# Fitting a minibinder to a RelE/ParE family toxin

How do you cover a greasy surface that has charges scattered around it? That was the problem posed by this site on a type II toxin-antitoxin system RelE/ParE family toxin from Bacteroidota, whose strands and helices presented nonpolar side chains alongside lysine, arginine and glutamate. All structures and outcomes here were computed, not measured.

The target: MSKKIVLSKRAARNLENLLEYLETKWSKRIKDNFIKKLDRTLNIIKDRPESSTKSEIIKGLYRNVITKQTTVYYKFDSEKLYIVTIFDTRQNLSILKKEAEL

The starting 71-residue minibinder: MSEERRRREAFAEGLFEFILSLIRRAARSGDSRLAKALIEAALDYYAFLQIFETLYLGGPSDWPTEGEASQ

Predicted starting complex, target first:
Amino acid sequence: MSKKIVLSKRAARNLENLLEYLETKWSKRIKDNFIKKLDRTLNIIKDRPESSTKSEIIKGLYRNVITKQTTVYYKFDSEKLYIVTIFDTRQNLSILKKEAEL
Amino acid sequence: MSEERRRREAFAEGLFEFILSLIRRAARSGDSRLAKALIEAALDYYAFLQIFETLYLGGPSDWPTEGEASQ
């Protein structure tokens, strides 16, 4: 039985910001391709959530690569799949460079 | 917010700033391999901070209400 996907408010905001970043800084085609890969990844995770890579640092945390630049981090129980964050290296590298004043 | 939580947040931010300072030093010295490795470490730590904030610093309000699920 497929689990219900639940996004944290942080993960939902991160996804909105990521989609806007991809469209404005790159293209609608890149955004649409990401959405397709995200959907594929979520369907795989819903079906076999334990098959993804486990975190060595946080117990019960899993990760799955959506694209070369984007990873979803999640937890799950018997009923639900909890999306904790979606992390994109391009977007976060831009933030990191700003904070390092590079 | 408890004093312990504030202390943990300050420590986590201080470590992030320390990593940034190492990146600046490596970049100034022209050590591009070290700078790249430190940037990769900083990105991993930043992902950890986002996860930590969601799992441990947020509360039930960080997640959609059960009203949505029970409807």

Each step made one mutation in the template, the best design so far.

## Step 1: Ala69Leu

Here's what Ala69Leu did to the binder: it left predicted affinity about the same. In the binder's tail, alanine had grazed target Lys4, whereas leucine rested against target Val6. The nonpolar contact brought no clear benefit, so alanine stayed.

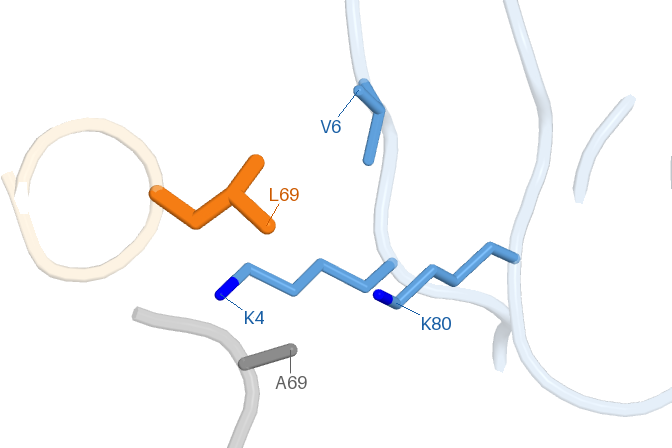
Ala69Leu near target Lys4, Val6 and Lys80, with the superimposed old side chain in gray, the new one in orange and target residues in blue. Throughout, dashed lines are the polar contacts of just the one model drawn; the text goes by what most predictions agree on, which may be fewer bonds.

## Step 2: Ser61Gly

Ser61Gly was worth a look, because it hardly moved predicted binding. Both residues hydrogen-bonded to target Lys9 through their backbone, which may explain why the side chain was dispensable. Binder Ala47 also gained contact with target Tyr73, but the template stood.

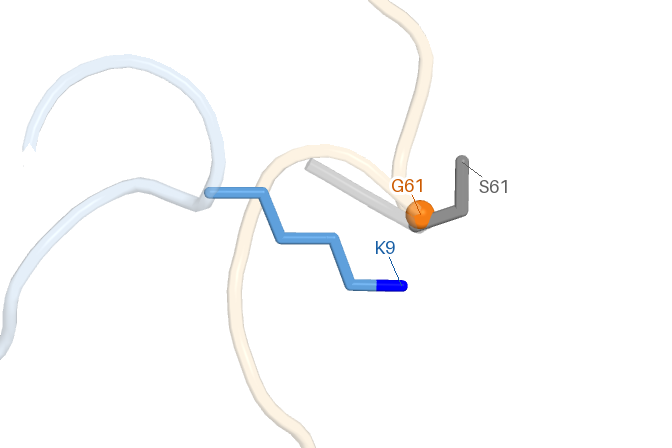
Ser61Gly beside target Lys9.

## Step 3: Thr54Asp

The modelled interaction between the target and the Thr54Asp variant suffered. Threonine, in the binder's second helix, had sat against target Val84; with aspartate, the binder could not be placed reliably. Pressing a charge against a nonpolar strand residue was probably costly, and threonine remained.

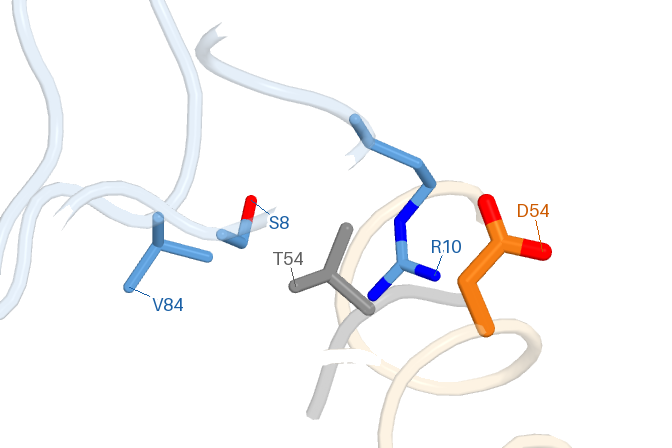
Thr54Asp with target Ser8, Arg10 and Val84.

## Step 4: Trp63Ile

Trp63Ile kept predicted affinity roughly level. The tail's tryptophan had covered target Val6, Leu7, Ser8 and Tyr82, while the smaller isoleucine met Tyr82 and Val84.

Binder Ser61 and Asp62 lost their hydrogen bonds to target Lys9, and binder Leu20 left target Leu96. Perhaps in compensation, binder Pro64 gained a backbone hydrogen bond to target Lys75 and contact with Tyr82. The mutation was not kept.

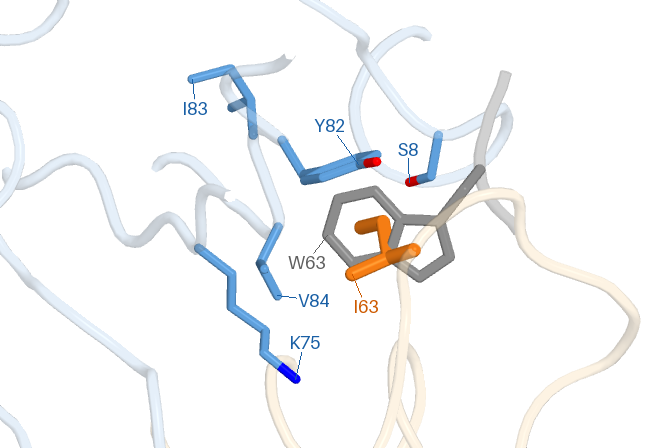
Trp63Ile overlaid near target Ser8, Lys75, Tyr82, Ile83 and Val84.

## Step 5: Glu9Ile

Glu9Ile deserved a look, because it improved predicted binding. Neither residue at this first-helix position touched the target steadily, and binder Glu53 lost its packing against target Arg10, so the contacts did not explain the gain. An effect on the binder's own fold was one possibility. Ile9 joined the template.

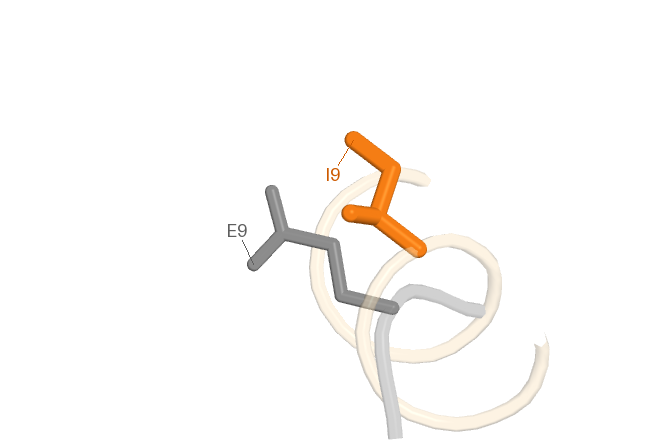
Glu9Ile, with no target residue close enough to draw.

## Step 6: Ala69Glu

The computed interaction was essentially unaffected by Ala69Glu. A glancing contact with target Lys4 became a salt bridge, but water competes well for exposed charges, which may have limited its value. Alanine stayed.

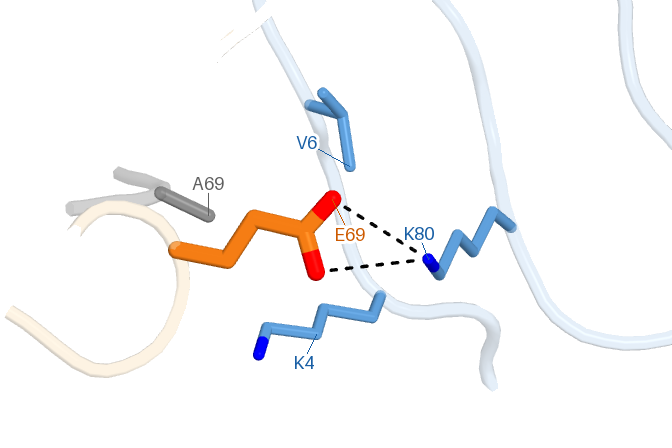
Ala69Glu near target Lys4, Val6 and Lys80.

## Step 7: Ile51Tyr

Here's what Ile51Tyr did: it sharply lowered predicted affinity. From the second helix, isoleucine had nestled among target Leu61, Tyr73 and Val84, and the variant had no dependable binding geometry. Tyrosine's long, hydroxyl-tipped ring probably did not fit this hydrophobic patch. The template kept isoleucine.

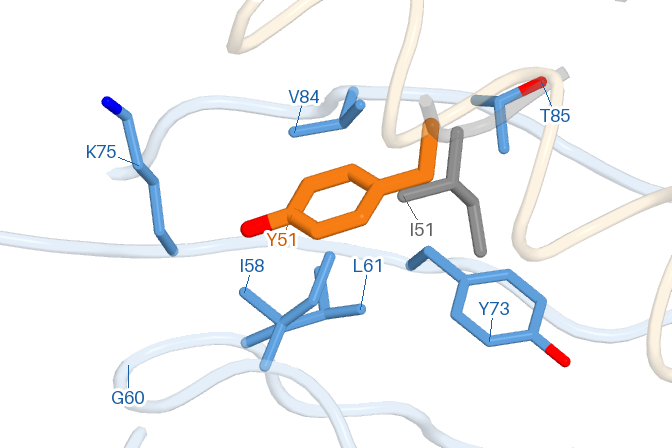
Ile51Tyr among target residues including Ile58, Leu61, Tyr73 and Val84.

## Step 8: Asp62Glu

Asp62Glu barely shifted modelled binding. The longer tail residue preserved the backbone-to-backbone hydrogen bond with target Lys9, leaned on Ser8 and Lys9, and hydrogen-bonded to the backbone of target Arg10. These additions did not earn it a place in the template.

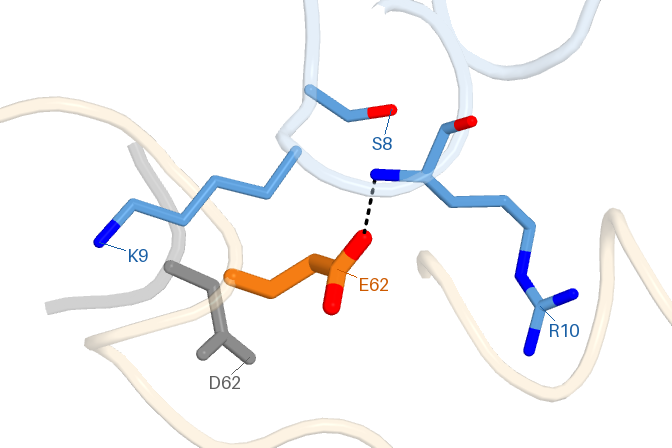
Asp62Glu beside target Ser8, Lys9 and Arg10.

## Step 9: Glu66Ser

The predicted interaction with the Glu66Ser variant was much as before. This tail glutamate had formed a salt bridge with target Lys80 in the starting design, but had no stable partner in the current template. Serine hydrogen-bonded to Lys80, to no clear advantage, and was not adopted.

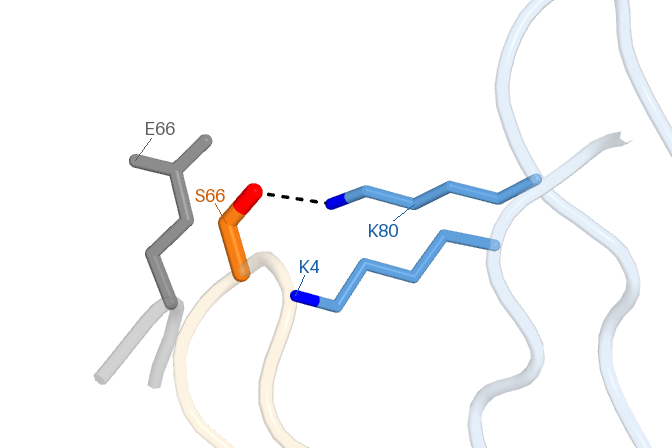
Glu66Ser with target Lys4 and Lys80.

## Step 10: Gln71Leu

Gln71Leu left expected affinity about where it was. The binder's terminal glutamine had only brushed target Lys4, while leucine settled against target Leu7. Pinning down a mobile chain end may have cost as much as it returned. Glutamine stayed.

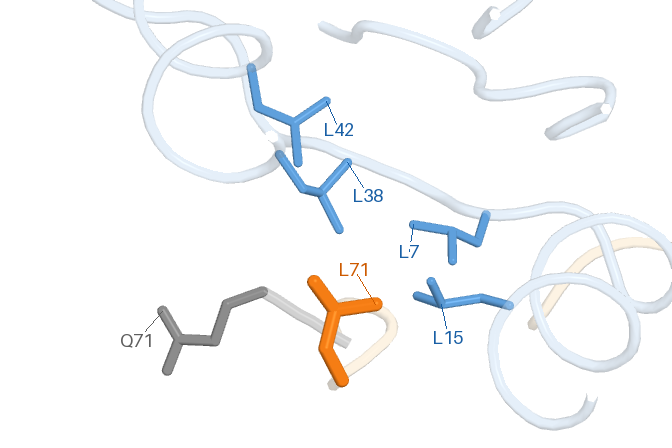
Gln71Leu overlaid near target Leu7, Leu15, Leu38 and Leu42.

## Step 11: Asp62Gln

Asp62Gln merited a look, because removing the charge scarcely changed predicted binding. Glutamine retained the main-chain bond to target Lys9 and added a hydrogen bond to the Arg10 backbone, while binder Gln50 lost its bond to target Thr85. Aspartate, glutamate and glutamine fared alike, suggesting that the side chain mattered little. The template was unchanged.

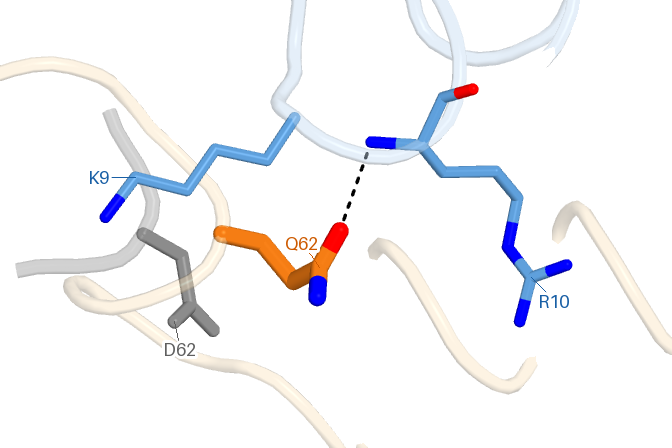
Asp62Gln beside target Lys9 and Arg10.

## Step 12: Thr54Asp

The computed interaction suffered badly when Thr54Asp was tried on the template carrying Ile9. Threonine's contact with target Val84 again gave way to an uncertain placement of the binder, consistent with a penalty for stripping water from a carboxylate. The mutation was discarded.

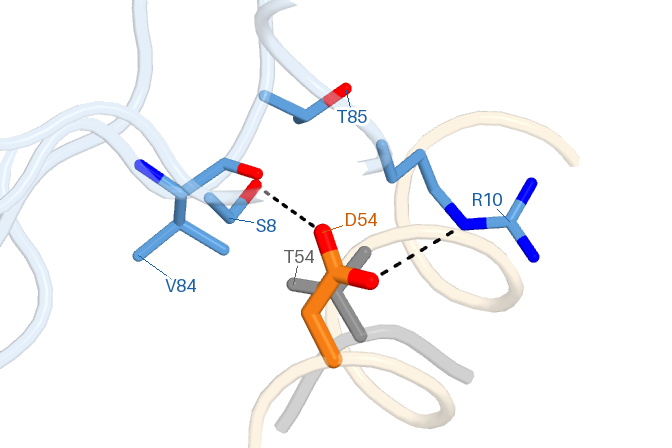
Thr54Asp with target Ser8, Arg10, Val84 and Thr85.

## Step 13: Gly30Ser

Here's what Gly30Ser did: it greatly raised predicted affinity. Neither residue, in the loop between the binder's helices, made lasting contact with the target, but packing changed elsewhere. Binder Phe16, Ile19 and Leu20 gained contacts with target Glu99, Leu96 and Ala100, respectively. Binder Ile39 and Ala42 let go of target Leu96, and binder Arg24 lost its hydrogen bond to the backbone of target Glu99.

Serine is less flexible than glycine, so it may have adjusted the loop and seated the first helix better. Ser30 was carried forward.

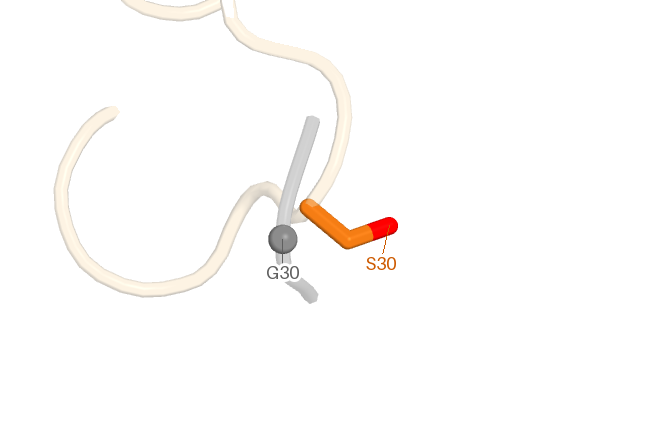
Gly30Ser, with the old binder superimposed and no target residue near enough to show.

## Step 14: Ile19Val

Ile19Val made little difference to modelled binding. Valine, a carbon shorter, still reached target Leu96 from the first helix, which apparently sufficed, although binder Ile51 lost contact with target Ile58. Isoleucine stayed.

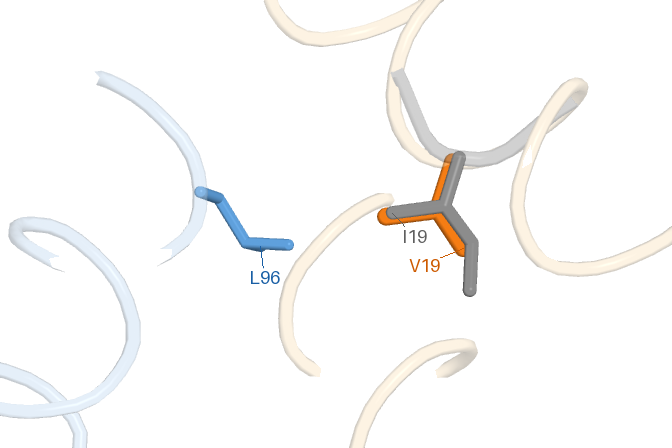
Ile19Val beside target Leu96.

## Step 15: Phe16His

The predicted interaction held about steady with Phe16His. Phenylalanine had lain against target Glu99, whereas histidine hydrogen-bonded to it, and binder Gln50 gained a hydrogen bond to target Asn14. Trading packing for polar contacts looked like an even exchange, and the template stood.

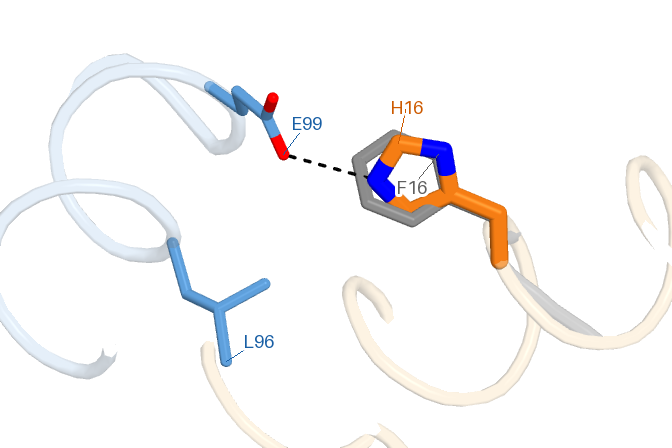
Phe16His near target Leu96 and Glu99.

## Step 16: Arg24Ile

Arg24Ile kept computed affinity much the same. Isoleucine touched target Ala100 from the first helix just as arginine had, suggesting that the positive charge was unnecessary. It was not retained.

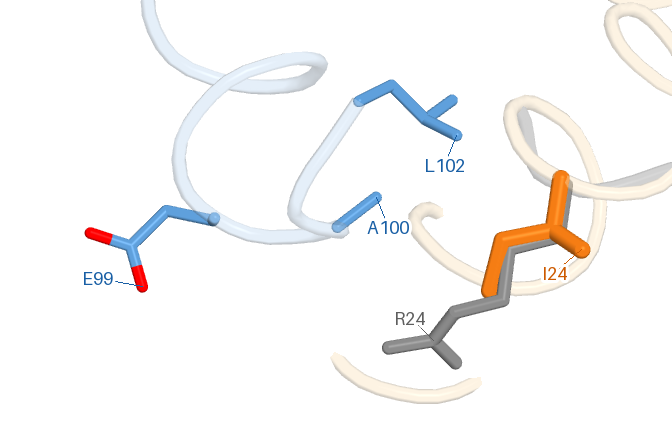
Arg24Ile with target Glu99, Ala100 and Leu102.

## Step 17: Arg24Phe

Arg24Phe was worth a look, because predicted binding hardly moved. Phenylalanine gave up the contact with target Ala100 and found no steady replacement, implying that this contact contributed little. Arginine remained.

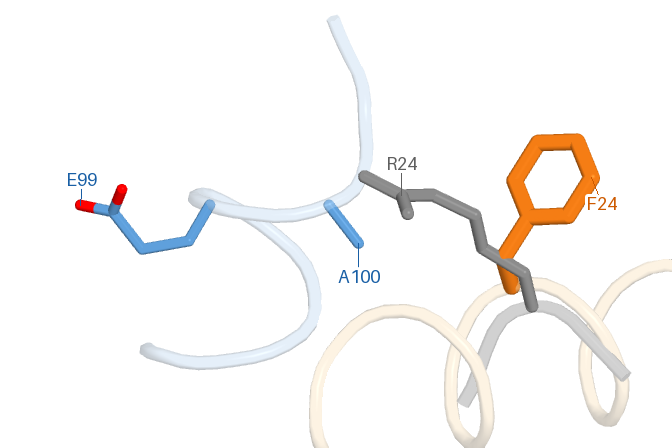
Arg24Phe near target Glu99 and Ala100.

## The final design: Glu9Ile and Gly30Ser

The best design carried Glu9Ile and Gly30Ser. It had a confidently modelled interface and was predicted to bind far better than the starting design.

Its sequence: MSEERRRRIAFAEGLFEFILSLIRRAARSSDSRLAKALIEAALDYYAFLQIFETLYLGGPSDWPTEGEASQ

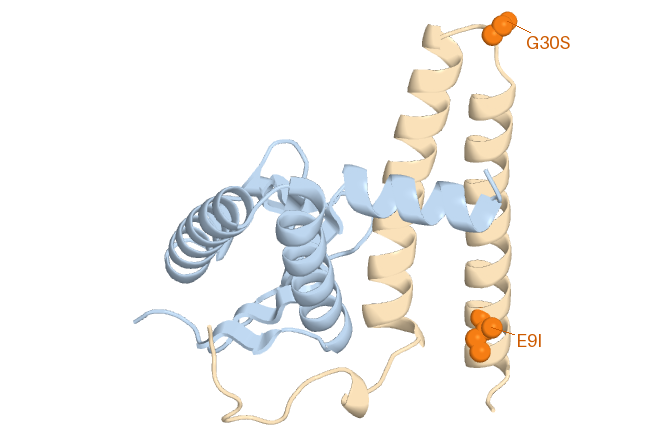
The final complex, with the target in pale blue, the binder in pale orange, and binder Ile9 and Ser30 as orange spheres.

## What this target wants

The predictions favored a largely nonpolar second helix against the target's strands. Binder Ile51 met target Ile58, Leu61, Tyr73 and Val84, with binder Thr54 and Leu55 also covering Val84. Position 51 appeared to need a compact hydrophobic side chain and position 54 a small uncharged one, though only one alternative was tried at each. Tyrosine at 51 and aspartate at 54 were the choices to avoid.

On the same helix, binder Leu43, Tyr46 and Ala47 gathered around target Phe87, binder Gln50 hydrogen-bonded to target Thr85 and Asn92, and binder Glu53 paired with target Arg10. None of these was varied, so their importance was inferred from structure alone.

The first helix covered target Leu96 with the aliphatic side chains of Ile19, Leu20 and Ile23. Valine served about as well at 19, and positions 16 and 24 tolerated the replacements tried. The tail lay along target Val6 to Lys9, but extra tail contacts brought no clear predicted gain. Instead, the predictions favored isoleucine at binder position 9 and serine at 30, neither in steady contact with the target, possibly because they shaped how the binder presented its helices.